Cupin domain-containing protein from Candidatus Woesearchaeota archaeon: an antibody Fv, mutation by mutation

The target is a cupin domain-containing protein from Candidatus Woesearchaeota archaeon, and the binder is an antibody Fv made of a VH and a VL chain.

Target sequence: MKKLSLSELNFEERYTYVKNIPFDEKDLNCKGSKFQIVKFKPQTNIKPHYHKKTNEIFYILKGNGAIILNNIKFRCKPDDFFLCEPNDVHEFVNDTNEEFVILIFKTNEEEGDMYWV

Starting binder: VH: DVQLQESGPSLVKPSQTLSLTCSVTGDPSKVKQWSWIRKFPGNRLEYMGFVDDDGYIEYNPSLKSRISITRDTSKNQYYLDLNSVTTEDTATYYCANLFKNYWGQGTLVTVSA VL: DIVLTQSPATLSVTPGNSVSLSCRASQSVRNELHWYQQKSHESPRLLIKYASTLMSGIPSRFSGSGSGTDFTLSINSVETEDFGMYFCQQTKTASVTFGGGTKLEIK

Here is the predicted structure of the unmutated complex.
Amino acid sequence: MKKLSLSELNFEERYTYVKNIPFDEKDLNCKGSKFQIVKFKPQTNIKPHYHKKTNEIFYILKGNGAIILNNIKFRCKPDDFFLCEPNDVHEFVNDTNEEFVILIFKTNEEEGDMYWV
Amino acid sequence: DVQLQESGPSLVKPSQTLSLTCSVTGDPSKVKQWSWIRKFPGNRLEYMGFVDDDGYIEYNPSLKSRISITRDTSKNQYYLDLNSVTTEDTATYYCANLFKNYWGQGTLVTVSA
Amino acid sequence: DIVLTQSPATLSVTPGNSVSLSCRASQSVRNELHWYQQKSHESPRLLIKYASTLMSGIPSRFSGSGSGTDFTLSINSVETEDFGMYFCQQTKTASVTFGGGTKLEIK
Repeated sequence: MKKLSLSELNFEERYTYVKNIPFDEKDLNCKGSKFQIVKFKPQTNIKPHYHKKTNEIFYILKGNGAIILNNIKFRCKPDDFFLCEPNDVHEFVNDTNEEFVILIFKTNEEEGDMYWV
Repeated sequence: DVQLQESGPSLVKPSQTLSLTCSVTGDPSKVKQWSWIRKFPGNRLEYMGFVDDDGYIEYNPSLKSRISITRDTSKNQYYLDLNSVTTEDTATYYCANLFKNYWGQGTLVTVSA
Repeated sequence: DIVLTQSPATLSVTPGNSVSLSCRASQSVRNELHWYQQKSHESPRLLIKYASTLMSGIPSRFSGSGSGTDFTLSINSVETEDFGMYFCQQTKTASVTFGGGTKLEIK
């Protein structure tokens, strides 16, 4: 059993975002699964991409950034959540002056399962 | 501890592809992204690009048409390919994790006929 | 690309004196400006991240200040091991850039 709070997490730098993986596939006893928290810096974005096998759930914890899913732009608010299925093209945009914080839960993840548009 | 080591040819002919490998030893789980940086004669540094553990990749726009950065996580290796090199690509090449201050020792690559 | 202009290009100093090195960005990088030292035949070493955060193991005589477009690296009471090249770097954008460097040399 593990209990963590968001304030206890140490985030690792990825240039335009920071990330922590509180629970990975070993914790979840499920290959290809991850429970991760991502914080996008103000005025940043992640380019459009898709996966062929990976499912993702995006749960908005903080901020009012945008997610573009299959060319449809969704202005986000806390407690919004999304299911991103295989082949869904998605893009994250933080066009605000505050952090955009997202819980991302993945299943069926495999190495190299990222395709840029 | 984490150690980064560049490897590859020290001499490449013009118009060929420069291929380098970055090998990670020690505790590779502590490094979640790789950058390639080069230092030209005259001490100018140029950031070339990165790849991270999510597969996210960014390239310096000046190199975007010629550069490829890839990884093989089963081997803890990261690769740089720079196509169509000229003598202007002569430099010392580093792999690094800039935020955790891990750097390889660098490898000099000379491009000449 | 965001251009980082370092000045002076060369700074001659007698050990024991204090110096300041300047880095000016062509547009705001907020606090995402970092300072590196590179001595002859060594790899670059990160001194300060995010304008003012001193890296573990770096002597307290080093400090950084600034935000936006104007940044300063200060060395209080320069020691002989401090001579070498100093570079600023911005990571506000994925097109990461370095400044042209300042050479710190003995006077």

Every structure and every binding outcome below was computed by a model, not measured at the bench, so read them as predictions. Residues are numbered sequentially along each chain as shown, not by an antibody scheme.

The first variant carried two VH mutations, S35F in CDR-H1 and F50V in CDR-H2. Ser35 hydrogen-bonded to the target's Tyr15, and Phe50 packed against that same tyrosine. If this binder is edited by S35F and F50V together, the prediction is that it will bind the target less strongly, so the starting design remained the running best. The model could not place either new side chain with confidence, so there are no new contacts to read. A plausible reason is that Tyr15 lost a polar partner at 35 and an aromatic one at 50, though the pair was never split.

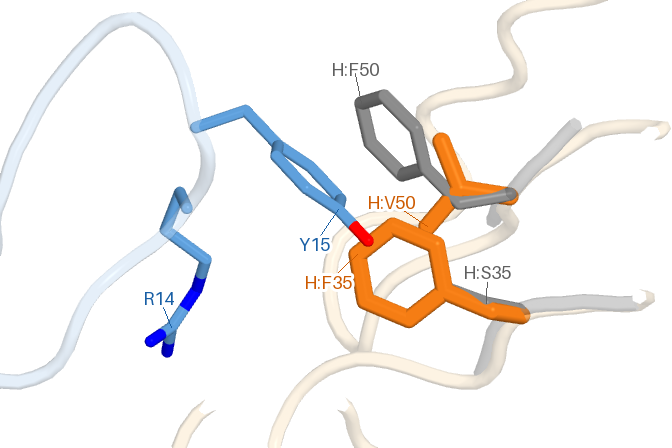
VH S35F and F50V laid onto the earlier design's pose, with target residues Arg14 and Tyr15; the old side chains are gray, the new ones orange and the target's residues blue. These views use one predicted model apiece and draw its polar contacts as dashes; the text goes by what most predictions agree on, which may be fewer bonds.

Next came three mutations at once: VH Q33V (CDR-H1), VH Y56R (CDR-H2) and VL K92L (CDR-L3). Gln33 hydrogen-bonded to the backbone of the target's Glu13 and packed on Tyr15. Tyr56 packed on the target's Ile46 and Trp116, while Lys92 had no steady contact. With all three in place, the binder appears, by prediction, to outbind the running best, and they were carried forward. Val33 now packed on the target's Arg14 and Tyr15, and Leu92 only grazed Thr16 and Thr44. Arg56 kept its packing on Ile46 and Trp116 and added hydrogen bonds to Thr16 and to the backbone of Tyr15. That extra polar contact may be what helped, but nothing here isolates it, and VH Asp53 and Asp54 each lost a salt bridge to a target lysine along the way.

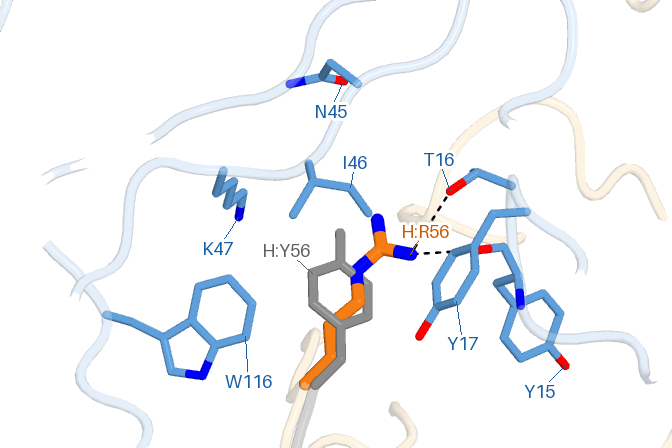
VH Y56R beside target residues Tyr15, Thr16, Ile46 and Trp116.

The next variant had a single mutation, VH D53Y in CDR-H2. Asp53 formed a salt bridge with the target's Arg14. The D53Y variant should, according to the model, bind the target far less tightly than the running best, so Asp53 stayed. Tyr53 had no reliable modelled position. The likely reason is charge: tyrosine has none to offer Arg14.

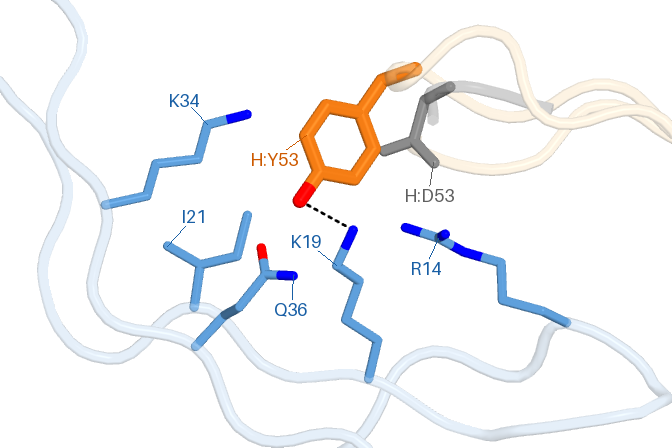
VH D53Y, with target residues Arg14, Lys19 and Lys34 among those drawn.

Three VH mutations followed: K32Y (CDR-H1), E58D (CDR-H2) and L98W (CDR-H3). Lys32 packed on the target's Glu12 and Arg14 and made a salt bridge with Glu12. Glu58 packed on and paired with the target's Lys47, and Leu98 just brushed Tyr15. Predicted affinity for the K32Y, E58D and L98W variant goes down, and none of the three was kept. Tyr32 still packed on Glu12 and Arg14 but without the salt bridge, and the shorter Asp58 hardly reached Lys47. Trp98 did gain packing on Tyr15, plus a hydrogen bond to it from its own backbone. One reading is that the added aromatic contact didn't make up for two lost salt bridges.

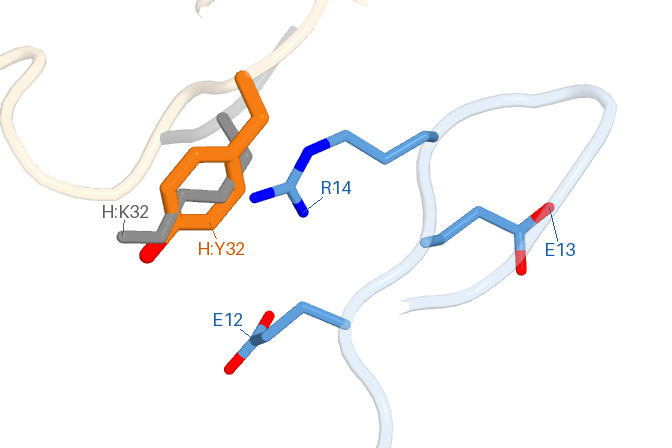
VH K32Y beside target residues Glu12, Glu13 and Arg14.

VL K49R then changed a framework position, where Lys49 made a salt bridge with the target's Glu13. K49R is likely a wash, with predicted binding about the same, and the running best kept its lysine. Arg49 made no steady contact with the target, and VH Ser35 lost its hydrogen bond to Tyr15 as well. Since losing the salt bridge cost nothing noticeable, it was probably contributing little.

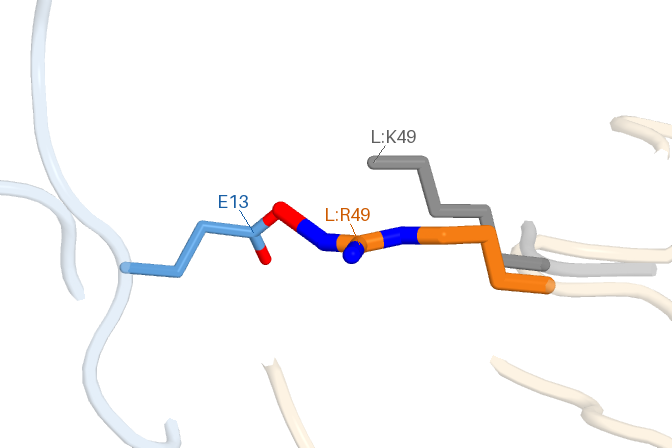
VL K49R beside target residue Glu13.

The next variant was VL T91S, in CDR-L3, where Thr91 packed on the target's Tyr15. Following T91S, the complex with the target is predicted to be more stable, and Ser91 was carried forward. It packed on Tyr15 just as threonine had. Elsewhere, VH Asp54 gained a salt bridge with the target's Arg14, while VH Ser35 lost its hydrogen bond to Tyr15. Serine is smaller, which may have let the chains settle slightly differently, but the contacts don't really settle the question.

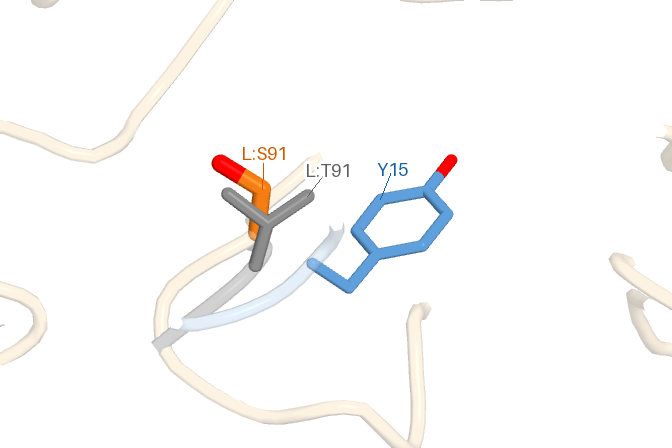
VL T91S beside target residue Tyr15.

Then came three mutations in CDR-H2: VH F50P, I57F and E58D. Phe50 packed on the target's Tyr15, Ile57 only skimmed Trp116, and Glu58 packed on and formed a salt bridge with Lys47. If this binder is edited by F50P, I57F and E58D, it is predicted to bind the target much less strongly, so all three were dropped. None of the new side chains could be placed confidently. Proline removes the aromatic ring facing Tyr15 and also stiffens the backbone, so it is a reasonable suspect, but not a proven one.

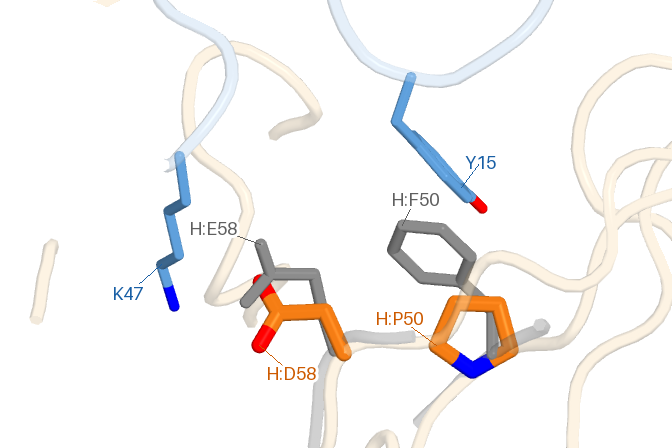
VH F50P and E58D laid onto the earlier design's pose, with target residues Tyr15 and Lys47.

The next pair was VH D54E (CDR-H2) and VL R30G (CDR-L1). Asp54 made salt bridges with the target's Arg14 and Lys19 and a hydrogen bond with Tyr17. Arg30 packed on Pro42 and hydrogen-bonded to its backbone. With D54E and R30G in place, the binder appears, in the model, to underperform the running best by a wide margin, and neither was kept. Glu54 held both salt bridges and added one to Lys106, but lost Tyr17, and Gly30 touched nothing steadily. Charge at 54 was preserved, so the trouble may lie in the missing side chain at 30 or in the different fit at 54.

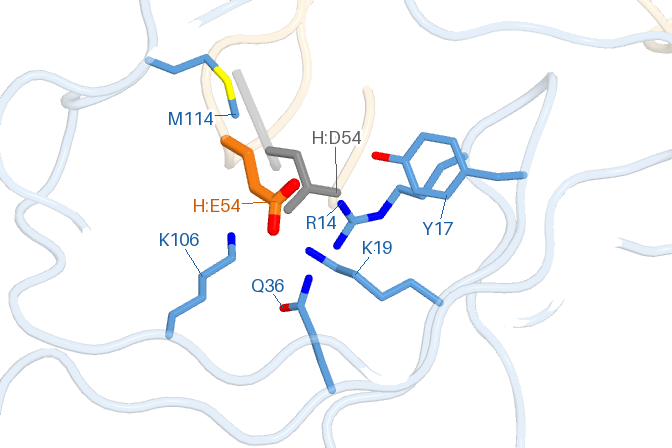
VH D54E, with target residues Arg14, Tyr17, Lys19 and Lys106 among those drawn.

Position 30 of VL changed again in the next variant, R30F, alongside VH F99H in CDR-H3. Arg30 had the Pro42 contacts just described, and Phe99 packed on the target's Glu13, Arg14 and Tyr15. The F99H and R30F variant should bind the target more tightly than the running best, by prediction, and both mutations were carried forward. His99 packed only on Glu13, whereas Phe30 spread over Pro42, Gln43 and Asn97. VH Asp52 also gained a salt bridge with Arg14, though VH Lys32 lost its own with Glu12. The wider nonpolar contact at 30 is the likelier benefit, but the two mutations were not separated.

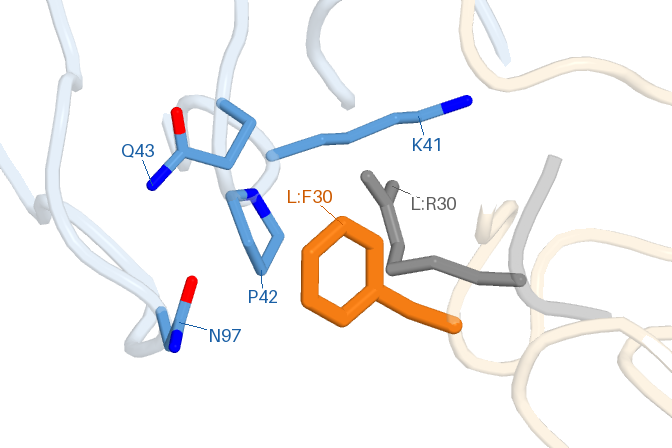
VL R30F beside target residues Lys41, Pro42, Gln43 and Asn97.

The next variant paired VH R56T (CDR-H2) with VL T93M (CDR-L3). Arg56 hydrogen-bonded to Thr16 and to the backbones of Arg14 and Tyr15, and packed on Trp116. Thr93 had only passing contact with Tyr15 and Thr16. Predicted affinity for the R56T and T93M variant goes down sharply, so Arg56 and Thr93 stayed. Neither replacement had a trustworthy position. Threonine is probably too short to replace arginine's several contacts.

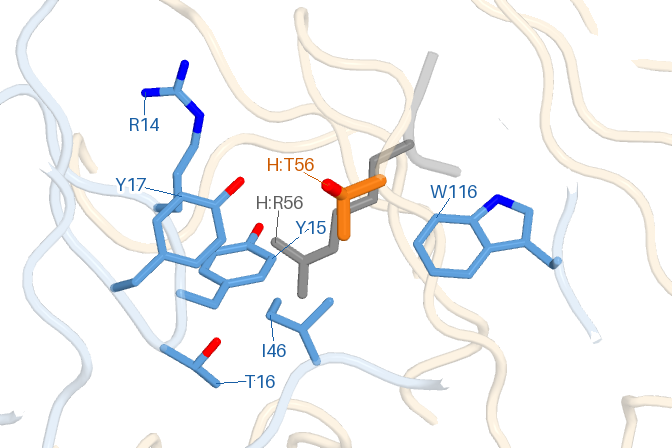
VH R56T, with target residues Arg14, Tyr15, Thr16 and Trp116 among those drawn.

Three more mutations were then combined: VH D54Q (CDR-H2), VH H99N (CDR-H3) and VL Q89H (CDR-L3). Asp54 made salt bridges with the target's Arg14 and Lys19, His99 packed on Glu13, and Gln89 barely met Tyr15. D54Q, H99N and Q89H together are likely a serious setback, on the model's reckoning, and the running best was unchanged. Gln54 packed on Met114 and hydrogen-bonded to Trp116 through its own backbone, Asn99 still packed on Glu13, and His89 made no steady contact. The neutral glutamine cannot form salt bridges, which is the most obvious loss.

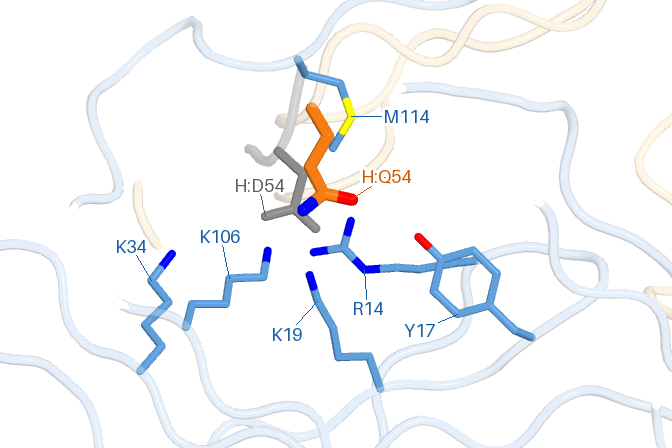
VH D54Q, with target residues Arg14, Lys19 and Met114 among those drawn.

The next variant joined VH V33E (CDR-H1) with VL S91T (CDR-L3), the latter restoring the starting residue. Val33 lightly touched the target's Glu12, Glu13, Arg14 and Tyr15. Ser91 packed on Glu13 and Tyr15 and hydrogen-bonded to Lys41 through both backbone and side chain. Following V33E and S91T, the complex with the target is predicted to be far less stable, and both were rejected. The new side chains had no dependable placement. A negative charge at 33, close to Glu12 and Glu13, would be expected to repel.

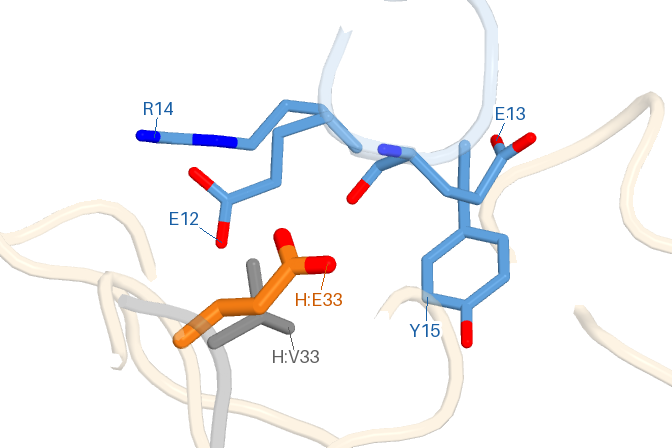
VH V33E laid onto the earlier design's pose, with target residues Glu12, Glu13, Arg14 and Tyr15.

Three VL mutations came next: F30Y (CDR-L1), Y50L (CDR-L2) and L92F (CDR-L3). Phe30 packed on Pro42, Gln43 and Asn97, and Tyr50 hydrogen-bonded to the target's Glu13. Leu92 packed on Lys41 and Thr44 and shared a backbone-to-backbone hydrogen bond with Thr16. If this binder is edited by F30Y, Y50L and L92F, the model expects it to bind the target much less strongly, so none was kept. No new contacts could be read with confidence. Leucine at 50 cannot hydrogen-bond to Glu13 through its side chain, which may be part of the cost.

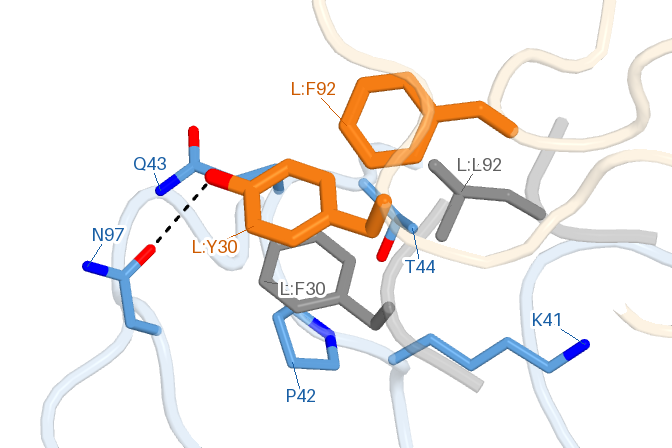
VL F30Y and L92F beside target residues Lys41, Pro42, Gln43, Thr44 and Asn97.

VL F30M then tested position 30 alone, against the same Phe30 packing on Pro42, Gln43 and Asn97. With F30M in place, the binder appears, again by prediction, to underperform the running best badly, and Phe30 stayed. Met30 could not be positioned reliably. Methionine is nonpolar too, so the loss hints that the aromatic ring matters here.

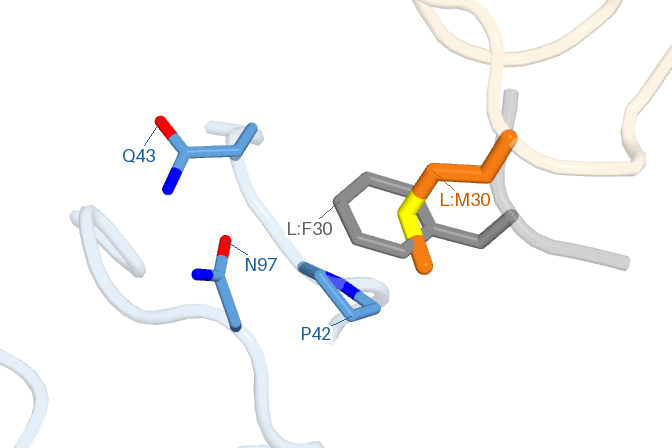
VL F30M beside target residues Pro42, Gln43 and Asn97.

The following variant combined VH D52N (CDR-H2), VH L98G (CDR-H3) and VL F30L (CDR-L1). Asp52 made a salt bridge with the target's Arg14, Leu98 skimmed Tyr15, and Phe30 had its usual three partners. The D52N, L98G and F30L variant should bind the target far less tightly than the running best, the model says, and all three were discarded. Asn52 hydrogen-bonded to Tyr17 instead, Gly98 touched nothing steadily, and Leu30 kept only Pro42. VH Arg56 also lost its hydrogen bonds to the backbones of Arg14 and Tyr15. Lost charge at 52 and lost coverage at 30 both fit the result.

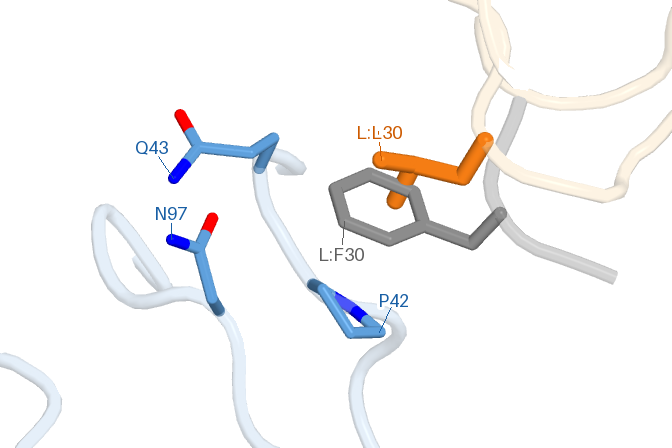
VL F30L beside target residues Pro42, Gln43 and Asn97.

The next variant held VH I57L (CDR-H2), VH L98I (CDR-H3) and VL F30W (CDR-L1). Ile57 had no steady contact, Leu98 only brushed Tyr15, and Phe30 packed on Pro42, Gln43 and Asn97. Predicted affinity for the I57L, L98I and F30W variant stays about the same, so the running best was left as it was. Trp30 packed on the same three residues, Ile98 still brushed Tyr15, and Leu57 remained without steady contact. Swapping one large aromatic for another probably preserved what position 30 needs.

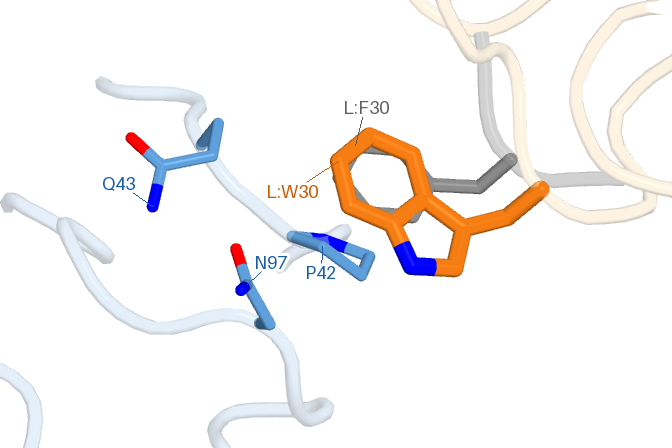
VL F30W beside target residues Pro42, Gln43 and Asn97.

That leaves the variant with F99H and R30F as the overall best. It carries VH Q33V, Y56R and F99H plus VL R30F, T91S and K92L, and is predicted to bind far better than the starting design.

Final binder: VH: DVQLQESGPSLVKPSQTLSLTCSVTGDPSKVKVWSWIRKFPGNRLEYMGFVDDDGRIEYNPSLKSRISITRDTSKNQYYLDLNSVTTEDTATYYCANLHKNYWGQGTLVTVSA VL: DIVLTQSPATLSVTPGNSVSLSCRASQSVFNELHWYQQKSHESPRLLIKYASTLMSGIPSRFSGSGSGTDFTLSINSVETEDFGMYFCQQSLTASVTFGGGTKLEIK

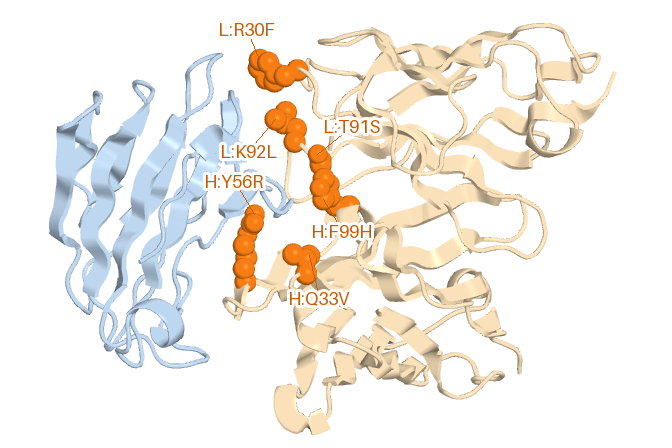
The whole final complex, with the target pale blue, the binder pale orange and the side chains that differ from the start shown as orange spheres.

So what does this target want from a binder? The predictions favor acidic side chains at VH 52, 53 and 54, facing the target's Arg14 and Lys19. Tyrosine at 53 failed by itself. The substitutions at 52 and 54 failed only in company, but even glutamate at 54 did not do well, so aspartate is the safer choice there. VH 56 favors a long side chain that can both hydrogen-bond and pack, as arginine does around Arg14, Tyr15, Thr16 and Trp116. At VH 58, keep glutamate for Lys47; aspartate was in two losing combinations.

On the light chain, position 30 wants a large aromatic over Pro42, Gln43 and Asn97. Phenylalanine and tryptophan came out level, methionine alone was far worse, and glycine and leucine lost alongside other mutations. Tyrosine remains an open question, since it was tried only with two other changes. Serine beat threonine at VL 91 when tested alone, and Tyr50 is worth keeping for its hydrogen bond to Glu13.

Around Tyr15, keep Phe50 of VH, and avoid adding negative charge at VH 33, near Glu12 and Glu13. VL 49 looks tolerant of lysine or arginine, so it is a poor place to look for gains.